A tryptophan set among charged side chains marks this site on the receptor-binding domain of mouse Ephrin-A1.

Target sequence: ADRHIVFWNSSNPKFREEDYTVHVQLNDYLDIICPHYEDDSVADAAMERYTLYMVEHQEYVACQPQSKDQVRWNCNRPSAKHGPEKLSEKFQRFTPFILGKEFKEGHSYYYISKPIYHQESQCLKLKVTVNGKITHNPQAHVNP

Starting minibinder: QPARLRVRLRFVSPAAEAEYQRFRAWYFENYGDDDVSDDMLEYQAAKQFRIEYPELVASLEEEQ

Here is the predicted structure of the unmutated complex.
């Protein structure tokens, strides 16, 4: 299983691309690294903090979550002494938990953020595609 | 002292705590042993549980 890393901050130039996409295999990991600042190198009011959401495609396009149930992580400790905090997702097919997220081969999943305190005009968003064979099913055609 | 992660959850009931222990065991099995320390796994499991099941958690305290 591979581990993929995304630095979630406004200075990451990948977010200026229309379709920042990470390709993973089933059971790979994605680490979304929260903003982190040393001591007093950045004024506290300028430190980036985000609520991260996992959303559907339409919410990703609009950069607008629908509800608090979509919250996936809070990046709100930009000065944590242990270093940058992160959301770590394992892209596994099954989980024993009702609210646990299951990931399917050939499908895409979407993350967006909203700033907590700082001003941010740019929508930071990410598409994650779980690679897999897309199989054409002959039975899906109208006239078998 | 090394940057040590410590987190303490308080649960709304003994049943809620039992749910956390099952979640924690599953979390360690699925996210453990690669590049993540046990302290970090414990910290992350606790924080993820509060996000996923806020109705079961009375409080979360973090070592500053």
């Amino acid at each position: 299983a591979d581990r993929h890393i995304v630095f979630w901050n406004s200075s990451n130039p990948k977010f200026r691309e229309e379709d920042y996409t990470v390709h993973v295999q089933l059971n790979d990991y994605l680490d979304i690294i929260c903003p982190h600042y040393e001591d007093d190198s950045v004024a506290d009011a300028a430190m980036e903090r985000y609520t991260l959401y996992m959303v559907e495609h339409q919410e990703y396009v609009a950069c607008q979550p629908q509800s608090k149930d979509q919250v996936r992580w809070n990046c709100n400790r930009p000065s944590a002494k242990h270093g940058p905090e992160k959301l770590s997702e394992k892209f596994q097919r099954f989980t024993p938990f009702i609210l646990g997220k299951e990931f399917k081969e050939g499908h895409s999943y979407y993350y967006i953020s909203k700033p907590i305190y700082h001003q941010e005009s740019q929508c930071l968003k990410l598409k994650v595609t779980v690679n897999g064979k897309i199989t054409h099913n002959p039975q899906a055609h109208v006239n078998p | 002292q090394p940057a040590r992660l410590r987190v303490r959850l308080r649960f709304v009931s003994p049943a809620a705590e039992a749910e956390y222990q099952r979640f924690r065991a599953w979390y360690f099995e699925n996210y453990g042993d690669d590049d993540v320390s046990d302290d970090m796994l414990e910290y992350q499991a606790a924080k993820q549980f509060r996000i996923e099941y806020p109705e079961l958690v009375a409080s979360l305290e973090e070592e500053q």

All structures and outcomes here are computed, with each verdict coming from a predicted interface and none from an experiment. Every step mutates the working design, the best binder so far, and is judged against it.

## Step 1: Position 30

What does asparagine 30 to glutamate do in the first helix?

It is predicted to be neutral and is not kept. Asn30 hydrogen-bonds to target Tyr29 and Gln92 and rests against Lys90. The mutant cannot be placed reliably, so contacts offer no explanation.

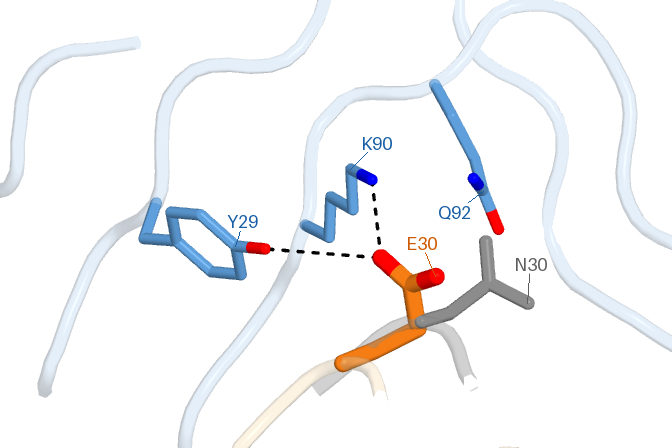
Asparagine 30 (gray) to glutamate (orange), with target Tyr29, Lys90 and Gln92 (blue). Dashes in these pictures mark polar contacts in a single prediction; the text follows the consensus of the predictions, so the two can differ.

## Step 2: Positions 5, 26 and 52

How do leucine 5 to isoleucine, tryptophan 26 to tyrosine and glutamate 52 to leucine fare together?

Predicted binding is far stronger, and all three are kept. Tyr26 preserves ring packing on target Pro96 and Phe97 while adding hydrogen bonds to Gln92 and Thr95, plausibly suiting this partly polar patch. Ile5 still meets target His82, and Leu52 gives up a salt bridge to target Arg72. No mutation can be credited alone.

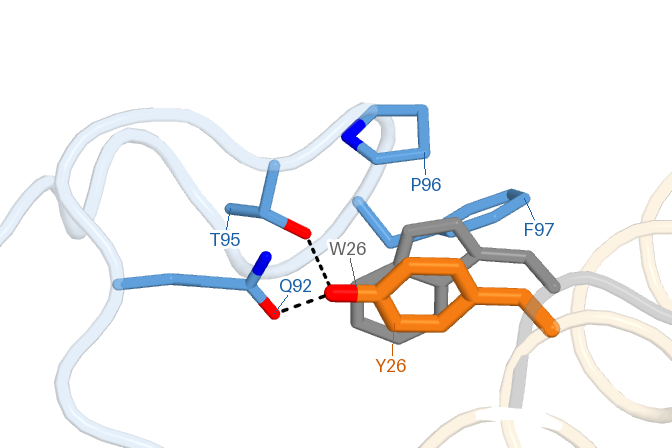
Tryptophan 26 to tyrosine, with target Gln92, Thr95, Pro96 and Phe97.

## Step 3: Position 40

What follows from methionine 40 to glutamate in the second helix?

It probably underperforms in silico, so Met40 stays. Glu40 retains contact with target His82 and pairs with Arg77, but repulsion from target Glu85 may offset that attraction.

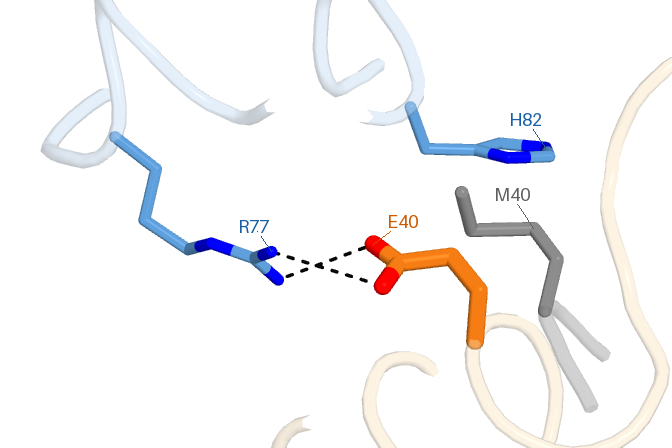
Methionine 40 to glutamate, with target Arg77 and His82.

## Step 4: Position 30

How does asparagine 30 to isoleucine compare?

Predicted binding is weaker, and Asn30 remains. Hydrogen bonds to target Tyr29 and Lys90 give way to packing on Lys90 and Gln92, suggesting that a branched hydrocarbon fits these polar neighbors less well.

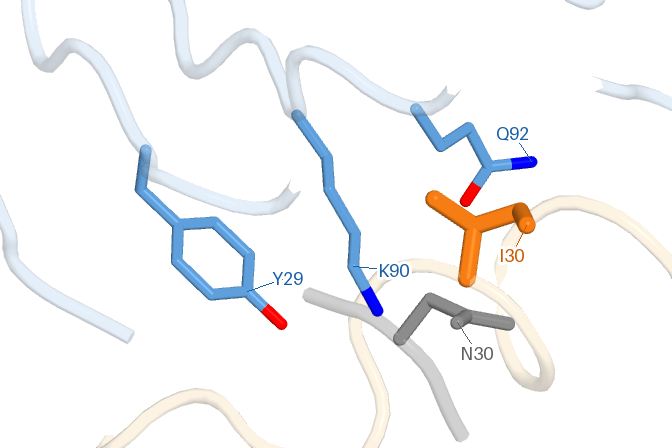
Asparagine 30 to isoleucine, with target Tyr29, Lys90 and Gln92.

## Step 5: Positions 2, 47 and 48

What about proline 2 to glutamate, lysine 47 to methionine and glutamine 48 to leucine?

The set is predicted to be deleterious and is dropped. Met47 still lies against target Trp73 but lacks the charge to pair with Glu85. Leu48 loses the hydrogen bond to the backbone of target Arg72. These losses likely matter more than position 2, which makes no lasting contact either way.

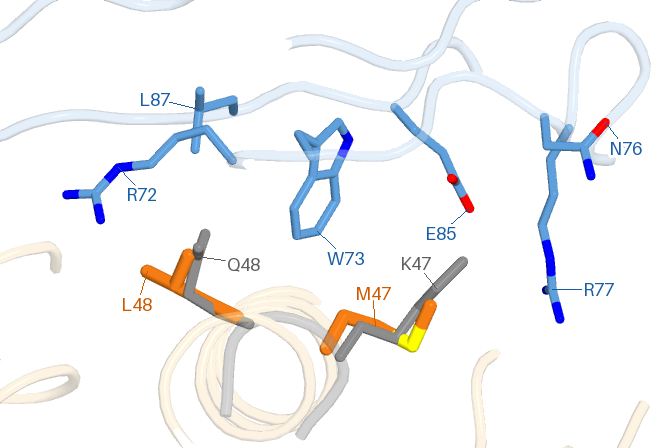
Lysine 47 to methionine and glutamine 48 to leucine, with target Arg72, Trp73 and Glu85.

## Step 6: Positions 19 and 62

What comes of glutamate 19 to leucine with glutamate 62 to valine?

The pair is expected to enhance affinity and joins the working design. Leu19 settles against target Phe97, which glutamate only grazes, and may better suit that nonpolar ring. Val62 exchanges a salt bridge with target Arg77 for packing. Their separate contributions are unknown.

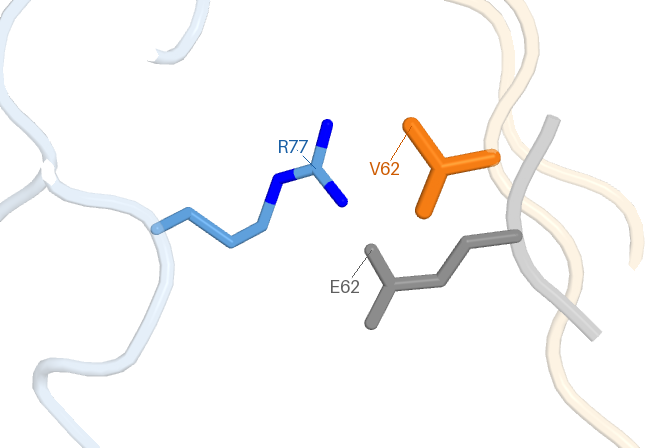
Glutamate 62 to valine, with target Arg77.

## Step 7: Positions 30, 33 and 48

How does the binder respond to asparagine 30 to glutamate, aspartate 33 to threonine and glutamine 48 to glutamate?

Predicted binding is far weaker, and none is kept. The binder docks differently: Glu30 moves to target Asn9, Ser11 and Asn12, while Glu48 leaves target Trp73 for His36 and Pro84. Thr33 loses the salt bridges to target Arg3 and Lys86. The rearrangement obscures individual effects.

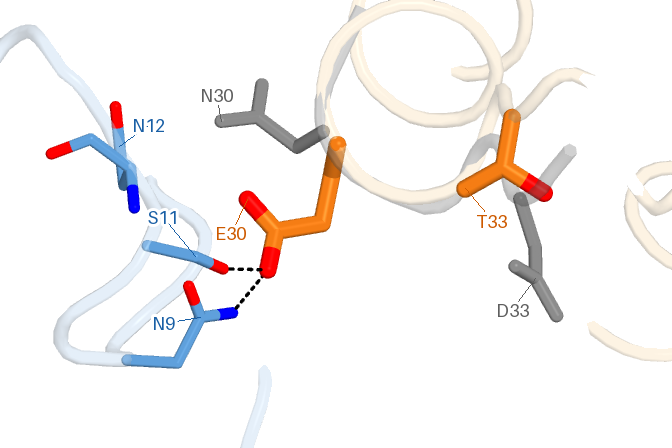
Asparagine 30 to glutamate and aspartate 33 to threonine, with the old binder overlaid on the new pose near target Asn9, Ser11 and Asn12.

## Step 8: Position 53

What is the effect of tyrosine 53 to isoleucine in a binder loop?

It outperforms the working design in silico and is adopted. Tyr53 only brushes target Phe97, whereas Ile53 nestles against target Leu99. A compact aliphatic side chain may fit this hydrophobic spot better.

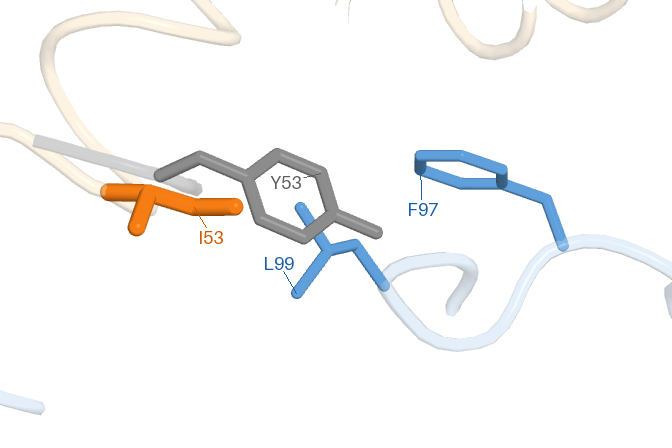
Tyrosine 53 to isoleucine, with target Phe97 and Leu99.

## Step 9: Positions 3 and 40

What happens with alanine 3 to tyrosine and methionine 40 to tyrosine?

They are expected to reduce affinity sharply and are discarded. Ala3 and Met40 touch target Lys81 and His82, respectively. Larger rings might crowd that loop, but the mutant's placement is too uncertain to tell.

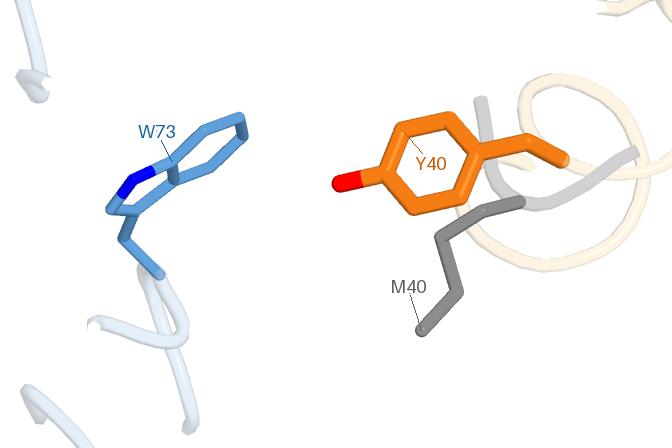
Methionine 40 to tyrosine, with the old binder overlaid on the new pose near target Trp73.

## Step 10: Positions 43 and 48

Where do tyrosine 43 to alanine and glutamine 48 to phenylalanine lead?

The pair is predicted to be strongly deleterious and is set aside. Neither new side chain can supply the former hydrogen bonds, from Tyr43 to target Glu85 and from Gln48 to the backbone of target Arg72. That is a possible cause, though no dependable pose emerges.

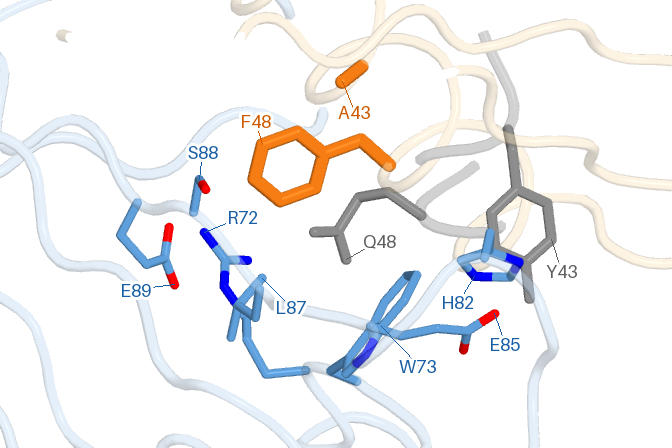
Tyrosine 43 to alanine and glutamine 48 to phenylalanine, with target Arg72, Trp73 and Glu85.

## Step 11: Positions 22 and 30

What if arginine 22 to alanine accompanies asparagine 30 to glutamate?

This variant underperforms by a wide margin in silico and is dropped. Glu30 gains a salt bridge to target Lys90, but Ala22 loses a glancing contact with target Phe97, and binder Leu19 and Tyr26 also leave that ring. Since Glu30 alone is neutral in the starting design, its charge is an insufficient explanation.

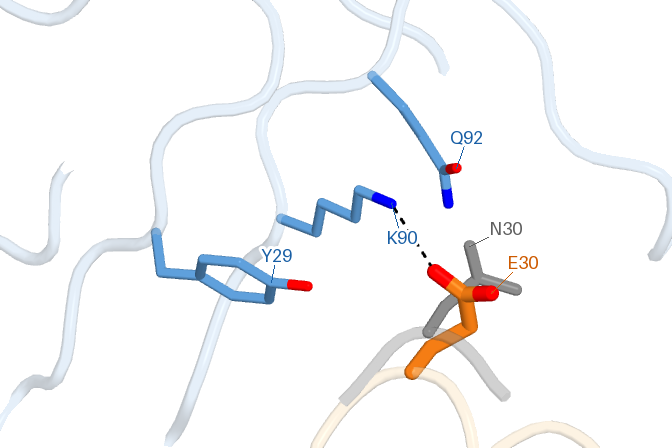
Asparagine 30 to glutamate, with target Tyr29, Lys90 and Gln92.

## Step 12: Positions 33, 48 and 53

How do aspartate 33 to threonine, glutamine 48 to glutamate and isoleucine 53 to tyrosine perform?

Predicted binding is weaker, leaving the working design unchanged. Thr33 touches target Arg3 without a salt bridge. Glu48 pairs with target Arg72 but leaves Trp73 and approaches the negatively charged Glu89. Tyr53 still reaches target Leu99 and hydrogen-bonds to the Ile98 backbone, so the cost may lie partly in the altered charges.

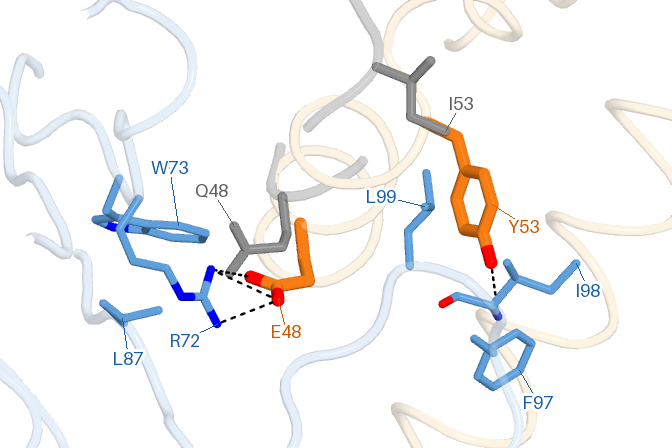
Glutamine 48 to glutamate and isoleucine 53 to tyrosine, with target Arg72, Trp73, Ile98 and Leu99.

## Step 13: Positions 33 and 53

What results from aspartate 33 to asparagine with isoleucine 53 to tyrosine?

The combination is expected to reduce affinity and is not kept. Uncharged Asn33 loses the salt bridge to target Arg3, while Tyr53 maintains contact with target Leu99 but reverses step 8. Either could contribute.

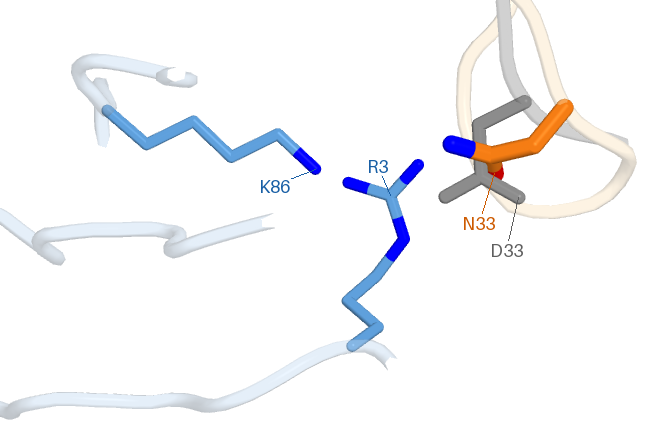
Aspartate 33 to asparagine, with target Arg3 and Lys86.

## Step 14: Position 40

How does methionine 40 to glutamate fare in the current working design?

It is predicted to be deleterious, so Met40 stays. Glu40 leaves target His82 and only skims Pro84 and Lys86, while binder Tyr26 loses contacts with target Thr95 and Phe97. Together with step 3, this suggests that an acid is poorly suited here whether or not it reaches His82.

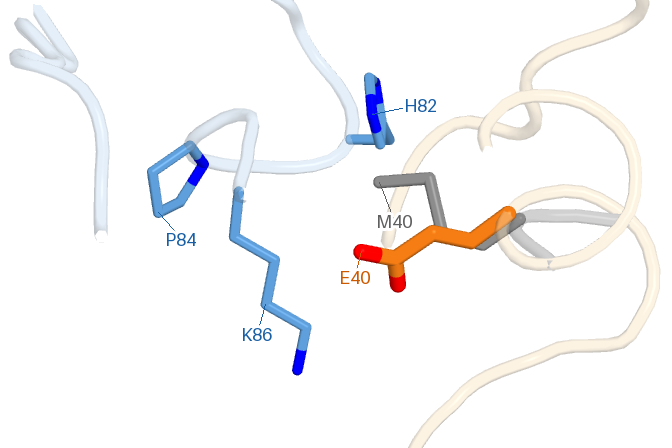
Methionine 40 to glutamate, with target His82, Pro84 and Lys86.

## What the predictions favor

The best design comes from step 8 and also carries the mutations of steps 2 and 6. Its predicted binding is far stronger than at the start, with moderate confidence in the interface.

Final sequence: QPARIRVRLRFVSPAAEALYQRFRAYYFENYGDDDVSDDMLEYQAAKQFRILIPELVASLEVEQ

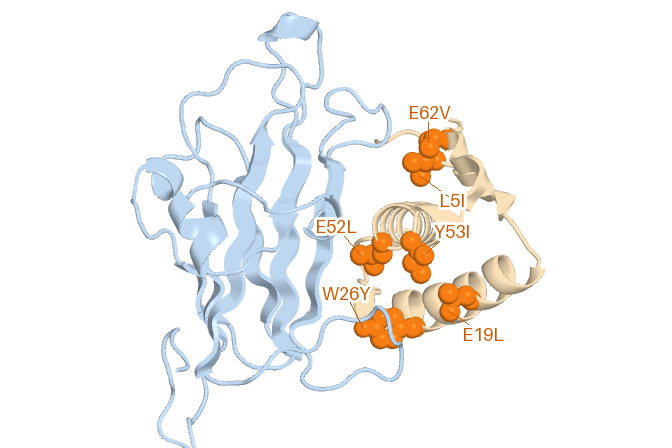
The final complex, with the target pale blue, the binder pale orange and mutated side chains as orange spheres.

Around target Phe97 and Leu99, the predictions favor nonpolar binder residues: Leu19, Phe23, Leu52 and Ile53, of which only Ile53 is tested alone. Binder Tyr26 adds a ring that can also hydrogen-bond. Near target Trp73 and Glu85, the favored designs combine packing with polar bonds through binder Tyr43, Lys47 and Gln48, supported by hydrophobic Ile51. They also retain a small amide at 30, an acid at 33 facing target Arg3, and methionine at 40.

The predictions disfavor isoleucine at 30 and glutamate at 40. Judging from combined mutations, they also argue against adding rings at 3 and 40, neutralizing Asp33, or stripping the polar groups from 43, 47 and 48.